# Tuning a nanobody against an ArsR family regulator

The target was a DNA-binding transcriptional regulator of the ArsR family. Its binding site was largely helical, mixing leucines and alanines with charged side chains.

Target sequence: MTEQTGLDHTLLALADPTRRAILTRLARGPARVTDLAAPFDISLNSVSKHIRILERARLVHRRRSGREHILTLDAAPLDEAAEWIDRQRSFWTGRLDALEAALRAEDRAHAERGESHG

Starting nanobody: EVKLVESGGGLVQPGGSLRLSCAASGFTFYEYSIAWYRQTPGKQRDLVADIIPGGVIFYGDSVKGRFTISRDNTKNTVYLQMNSLKPEDTAVYYCTAAYVTLRRSGNPEESWGQGTQVTVSS

The two are predicted to dock like this:
Amino acid sequence: MTEQTGLDHTLLALADPTRRAILTRLARGPARVTDLAAPFDISLNSVSKHIRILERARLVHRRRSGREHILTLDAAPLDEAAEWIDRQRSFWTGRLDALEAALRAEDRAHAERGESHG
Amino acid sequence: EVKLVESGGGLVQPGGSLRLSCAASGFTFYEYSIAWYRQTPGKQRDLVADIIPGGVIFYGDSVKGRFTISRDNTKNTVYLQMNSLKPEDTAVYYCTAAYVTLRRSGNPEESWGQGTQVTVSS
């Protein structure tokens, strides 16, 4: 999956409060599908659709244990999305740092020439 | 720093009720998941109830329908109402607060209270 395609799936998966609640619960550890469905006032079919969206984004993996389906969180797509965001922020930080350095160099140049404008 | 103080434990007869309180300080209360765990000697801690940011609640199977977690943001306090208590509910109950980030794999950073003993005995 390319970075752009994977990023799109991740961002779309996160754009829902039910899916974010499921992910938050799974960050504490694995859980059964039935346990994850219990707090929501929606059909089991609707919860299953949310889980499929999370699986397509590779945020959640499913394994079968007897008659139970156990879900676990995979943070790799979240890490990829966070790295993309960090690159955008680092770009701006780098520009601000370069501007700061230029301003400090100008201040030193003024001091070395002995100029005073008090 | 997150600080958690549990209270409300005690001795109760089977079928009875107790209300545990967890007073929290030192953090932005709504941004944290607050949970109750319980532990009997020699066993791993069990999740009893978890209320995550936004108010969604998850319960352990053995307490569904009998226990209710609630959150009072004006008092920065989480409660666990325990009804229809059974001898197997006997344990030390711990309040936890976790700032759950989905970026980091592994367990979220958690702060734990000292625990409060609940004993259900005839």

Numbering is sequential along each chain and follows no antibody scheme. All structures and binding effects here were predicted, not measured.

At the start, the nanobody's CDR2 loop lay against the target's helix from A21 to R28 and nearby L36, P39 and F40, while CDR3 reached toward target L78 and A82. Each round mutated the incumbent, the best binder so far, and mutations were carried forward only when the variant replaced it.

## Round 1: R103K

Binder R103, in CDR3, rested against target A82. With lysine there, predicted affinity was essentially unchanged, and the incumbent stayed. K103 only grazed target A75, suggesting that the original packing contributed little.

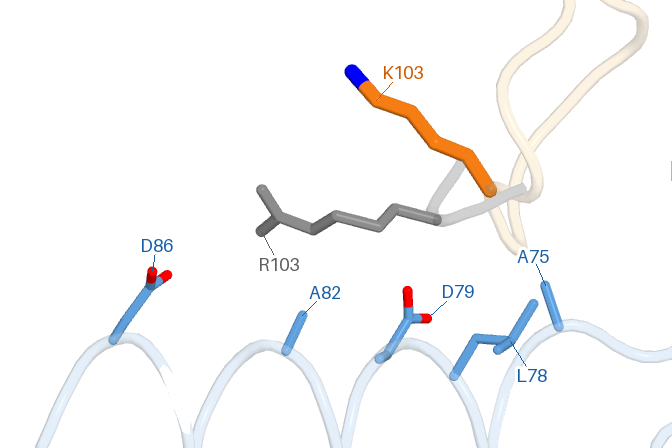
R103K near target A75 and A82, with the old side chain gray, the new one orange and target residues blue. Dashes in these pictures mark polar contacts in a single prediction; the text goes by what most predictions agree on, which may be fewer bonds.

## Round 2: I52S, L102I and G106L

Binder I52 contacted target A21 and T24, L102 met target L23 and L78, and G106 had no steady partner. The variant came out behind in the prediction. It could not be placed confidently; disturbed hydrophobic packing was plausible, but no single mutation could be blamed.

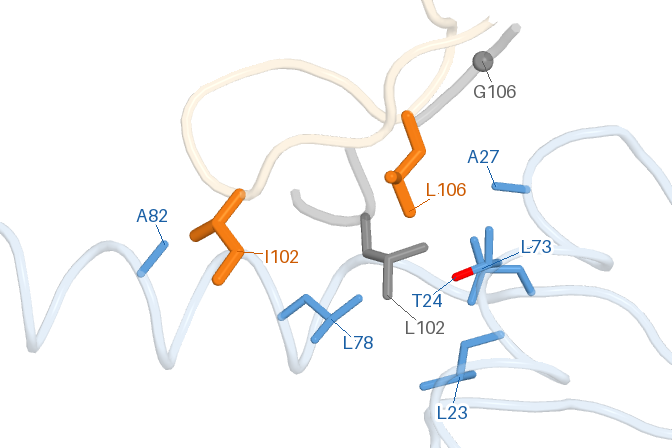
L102I and G106L, overlaid on the earlier pose, near target L23 and L78.

## Round 3: A98E, R103Y and S105M

In CDR3, A98 brushed target R28, R103 leaned on target A82, and S105 made no lasting contact. The predicted loss was large. With no reliable pose, contacts could not explain it.

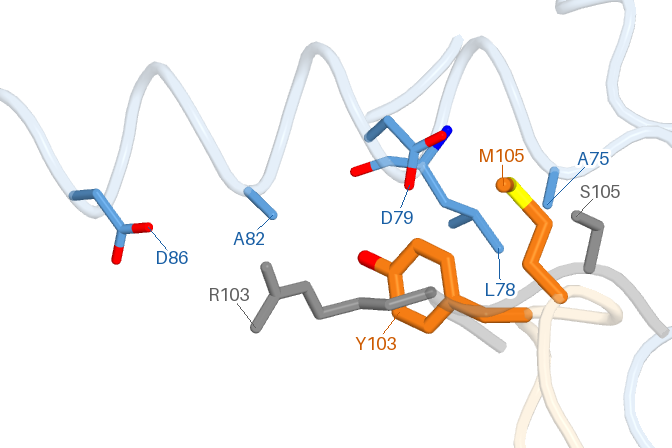
R103Y and S105M near target L78, D79 and A82.

## Round 4: T96V

Binder T96, at the base of CDR3, lightly touched target R28. Valine left the prediction level and was not kept. It made the same marginal contact, so the threonine hydroxyl seemed dispensable here.

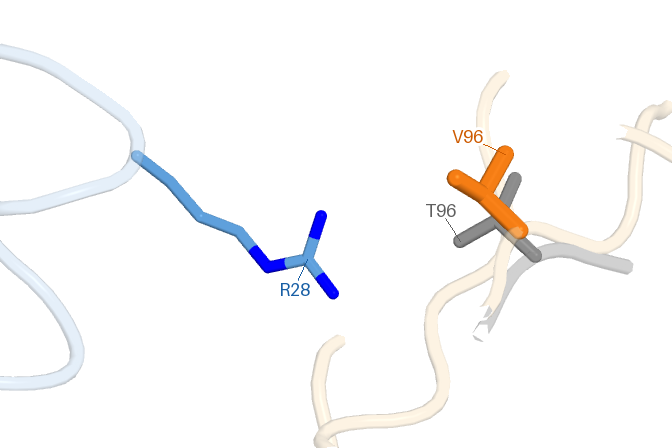
T96V beside target R28.

## Round 5: A98L

The binder's small A98 only just reached target R28. Leucine brought a large predicted gain, and the variant became the incumbent. L98 packed against that arginine, while binder R104 gained contact with target A76. Arginine has a hydrocarbon stem beneath its charged tip, and the larger nonpolar side chain probably covered it better.

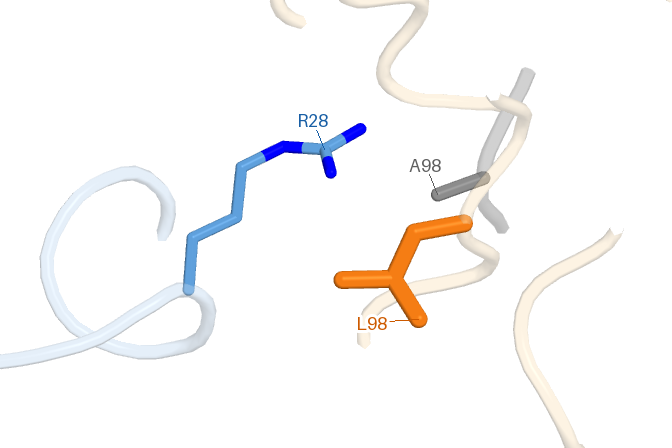
A98L beside target R28.

## Round 6: F58H

In CDR2, F58 nestled among target R25, L36 and P39. Predicted affinity was far lower with histidine. No dependable pose emerged, but a smaller, more polar ring likely suited this largely hydrocarbon surface poorly.

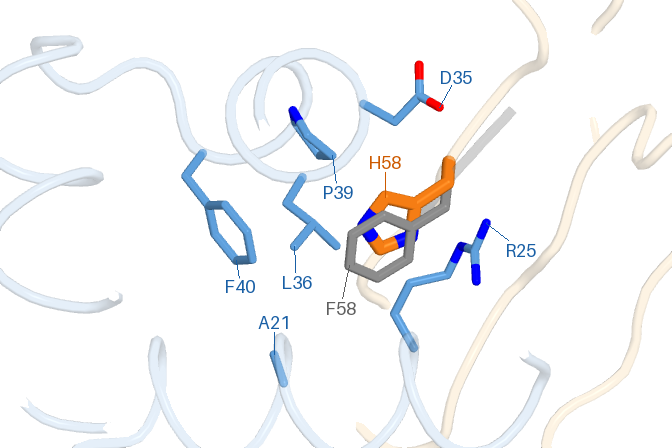
F58H among target R25, L36 and P39.

## Round 7: I52V, L98E and R104K

Binder I52 lay against target A21 and T24, and L98 against target R28. Binder R104 touched target A76 and made a backbone hydrogen bond to target D79. This combination came out far behind in the prediction. Its pose was uncertain. Glutamate at position 98 had now appeared in two large losses, making it suspect, though it was not tested alone.

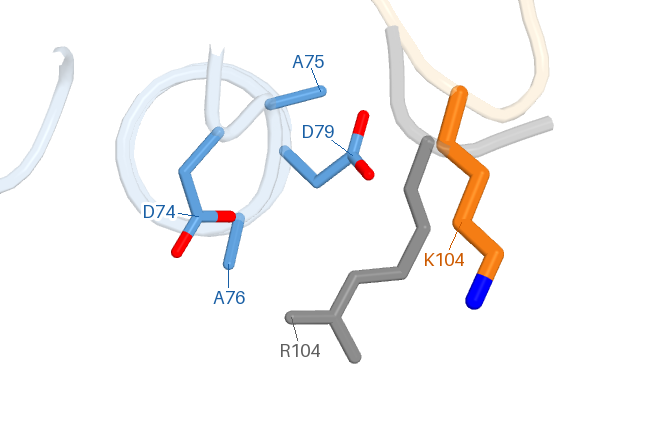
R104K near target A76 and D79.

## Round 8: A35D

Binder A35, in CDR1, skimmed target R28. Aspartate produced a large predicted loss. Although an acid can pair with arginine, no trustworthy pose resulted. The position may have been too enclosed to accept a larger, charged group.

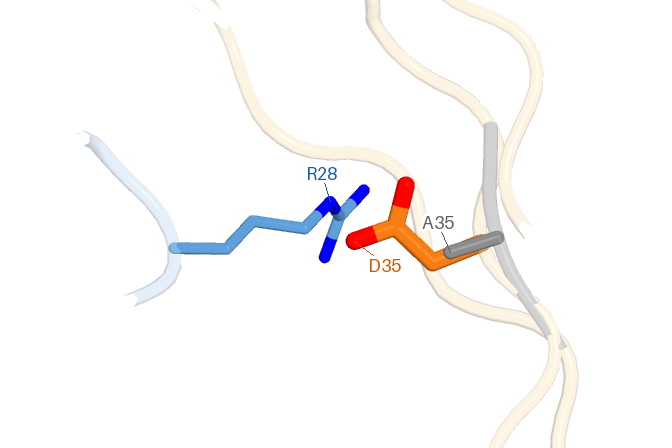
A35D, overlaid on the earlier pose, beside target R28.

## Round 9: I52F

Binder I52 sat on the target helix at A21 and T24. With phenylalanine, predicted affinity was much lower. The complex could not be modelled confidently; perhaps the rigid ring was too bulky to lie against the helix.

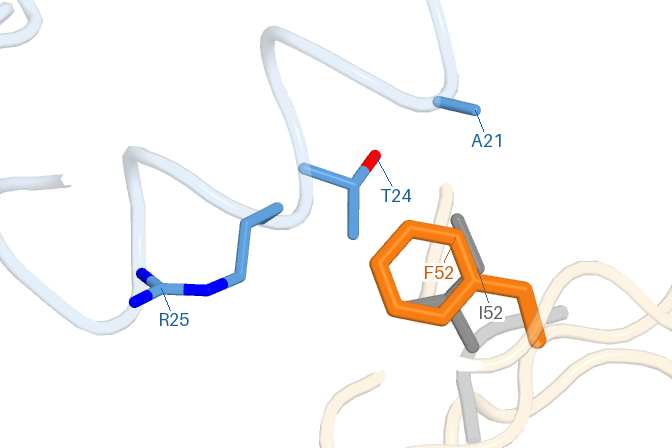
I52F near target A21, T24 and R25.

## Round 10: I34Y, V100Y and E110Y

Binder I34 grazed target R28, V100 covered target T24 and A27, and E110 formed a salt bridge with target R28. The three tyrosines came out far behind in the prediction. Y34 remained marginal, Y100 had no steady contact, and Y110 hydrogen-bonded to the backbone of target A27. Binder T96 also lost a hydrogen bond to target R28. The forfeited contacts probably outweighed the new bond.

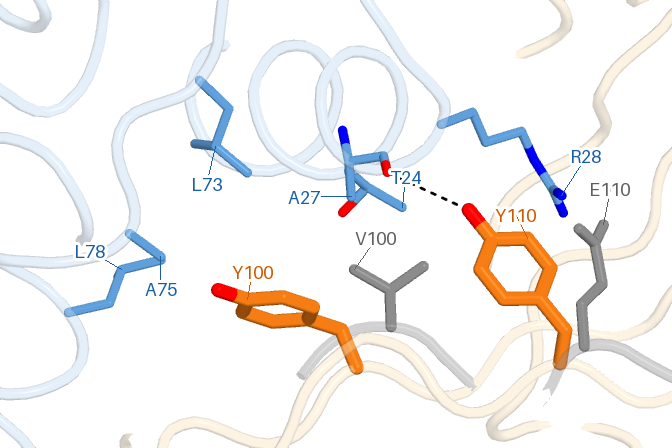
V100Y and E110Y near target T24, A27 and R28.

## Round 11: S105F

Binder S105, in CDR3, made only glancing contact with target D79. Predicted affinity was higher with phenylalanine, which joined L98 in the incumbent. The ring settled against target L23, L73 and L78, and the pose shifted. Binder L98 gained target A27, L102 traded target L23 for A82, and R103 formed a salt bridge with target D86. Binder K64 lost its bridge to target D35, and V100 its packing against target T24. Burying the leucine patch likely paid for those losses.

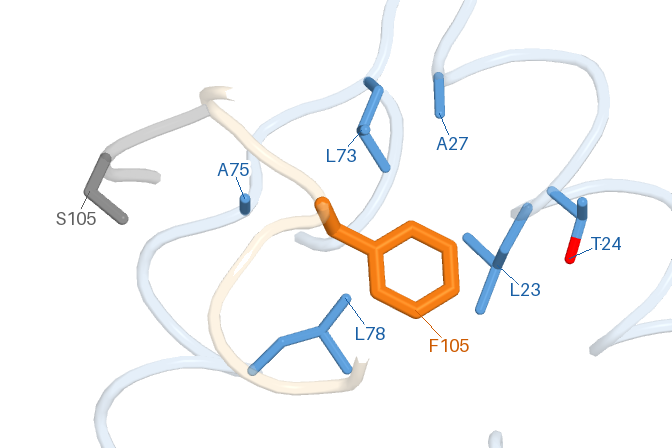
S105F near target L23, L73 and L78, with the old binder overlaid on the new pose.

## Round 12: S33E

In CDR1, S33 made a backbone hydrogen bond to target R28. Glutamate gave a predicted loss. Yet E33 kept that bond and added packing and a salt bridge with the arginine, while binder F105 gained target T24. The contacts did not explain the result; stripping water from another acid may have cost more than it returned.

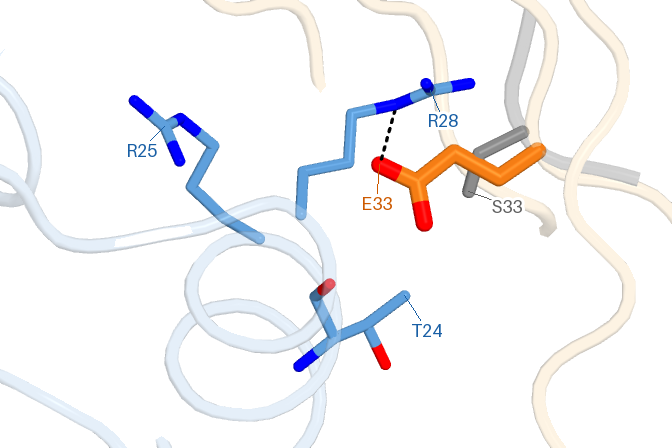
S33E near target T24, R25 and R28.

## Round 13: D50E, T96N and R103G

Target R28 received packing and a salt bridge from binder D50 and a hydrogen bond from binder T96. Binder R103 touched target A82 and paired with target D86. Predicted affinity was lower. E50 and N96 preserved their interactions, but G103 merely brushed the target. Binder Y37 gained a hydrogen bond to target R28 as E110 lost its bridge there, and binder L98 and L102 lost packing against target A27 and A82, respectively. A looser CDR3 was one possible cause.

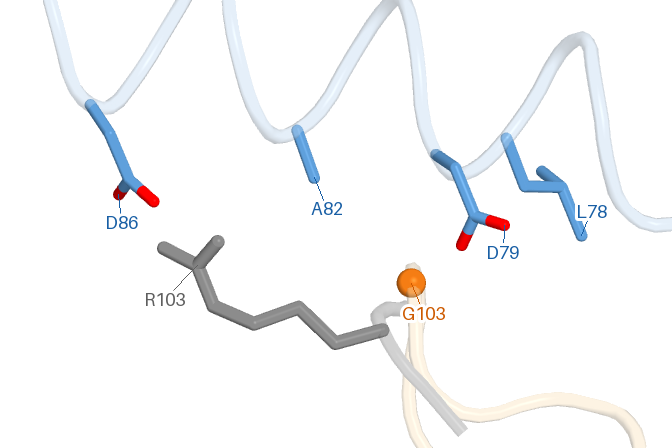
R103G near target A82 and D86.

## Round 14: Y32R, G54T and R104N

Binder Y32, G54 and R104, one in each CDR, all lacked steady target contacts in the incumbent. The variant came out ahead in the prediction, and all three mutations were carried forward. The new residues found no steady partners either, while binder R103 lost packing against target A82 and E110 lost its bridge to target R28. Contacts therefore left the gain unexplained.

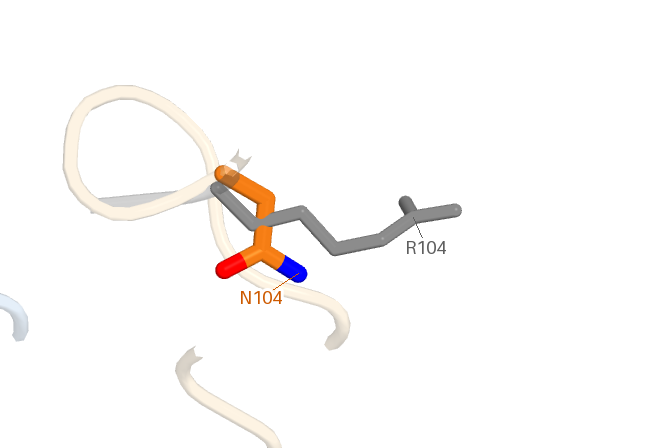
R104N, with no target residue close enough to draw.

## Round 15: T96D, R103N and F105V

Binder T96 hydrogen-bonded to target R28, R103 paired with target D86 near the like-charged R89, and F105 covered target L23, A27, L73 and L78. A large predicted loss followed. D96 made a salt bridge and a backbone hydrogen bond with target R28, but N103 kept only faint contacts, and V105 reached just target L73 and L78. Reduced hydrophobic coverage, the missing bridge and the added acid could each have contributed.

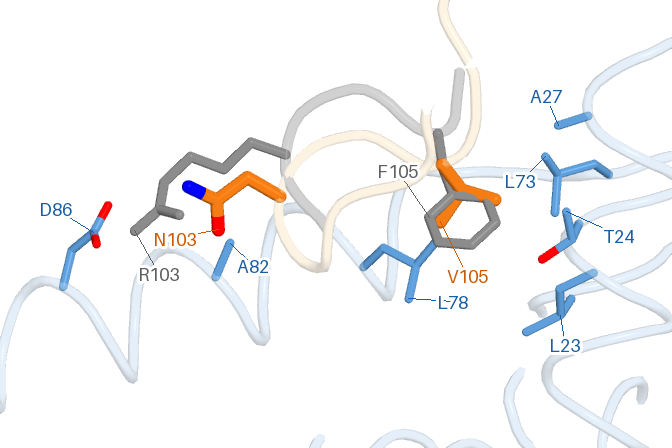
F105V and R103N near target L23, L73, L78 and D86.

## Round 16: I57E

Binder I57, in CDR2, scarcely reached target P39. Glutamate left predicted affinity about the same, so the incumbent stood. E57 was equally peripheral, probably leaving its charge in water. Binder V56 lost packing against target A21, and T96 its hydrogen bond to target R28, without evident cost.

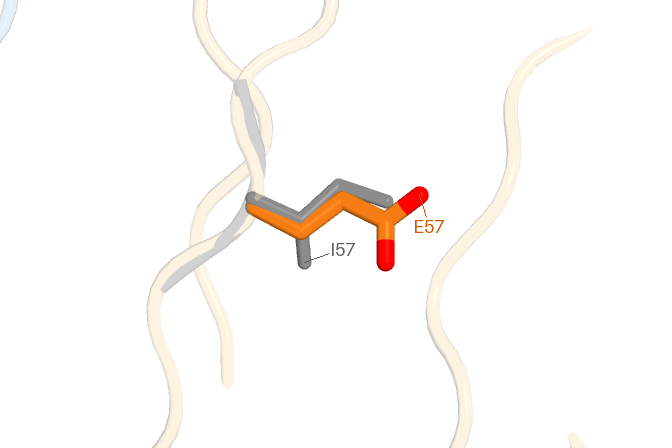
I57E, with no target residue near enough to show.

## The final design

The best design, from round 14, carried Y32R, G54T, A98L, R104N and S105F. It came out far ahead of the start in the prediction, with a confidently modelled interface.

Final sequence: EVKLVESGGGLVQPGGSLRLSCAASGFTFYERSIAWYRQTPGKQRDLVADIIPTGVIFYGDSVKGRFTISRDNTKNTVYLQMNSLKPEDTAVYYCTALYVTLRNFGNPEESWGQGTQVTVSS

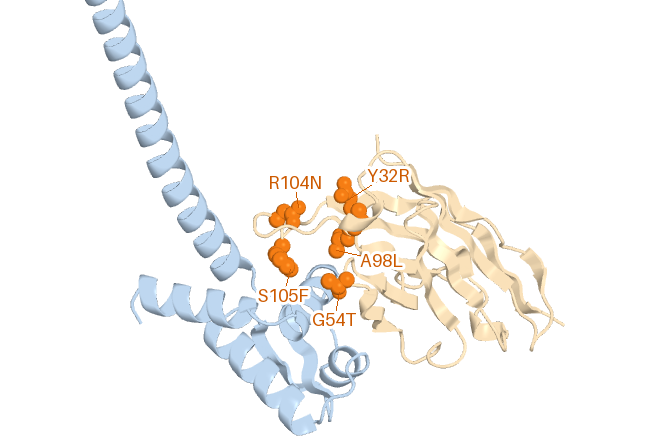
The final complex, with the target pale blue, the binder pale orange and side chains differing from the start as orange spheres.

## What this target wanted from a binder

The predictions favored nonpolar packing in two places: leucine at binder position 98 against target A27 and R28, and phenylalanine at 105 over target L23, L73 and L78. Binder V100 and L102 extended that surface. In CDR2, the predictions preferred isoleucine at 52 to a bulky ring, and phenylalanine at 58 to a polar one.

Binder D50, D61 and R103 supplied salt bridges to target R28, R32 and D86, respectively. Further acids near target R28 were disfavored: those at binder positions 33 and 35 lowered predicted affinity alone, and those at 96 and 98 appeared only in losing combinations. Around that already paired arginine, the predictions favored adding hydrophobic cover over adding charge.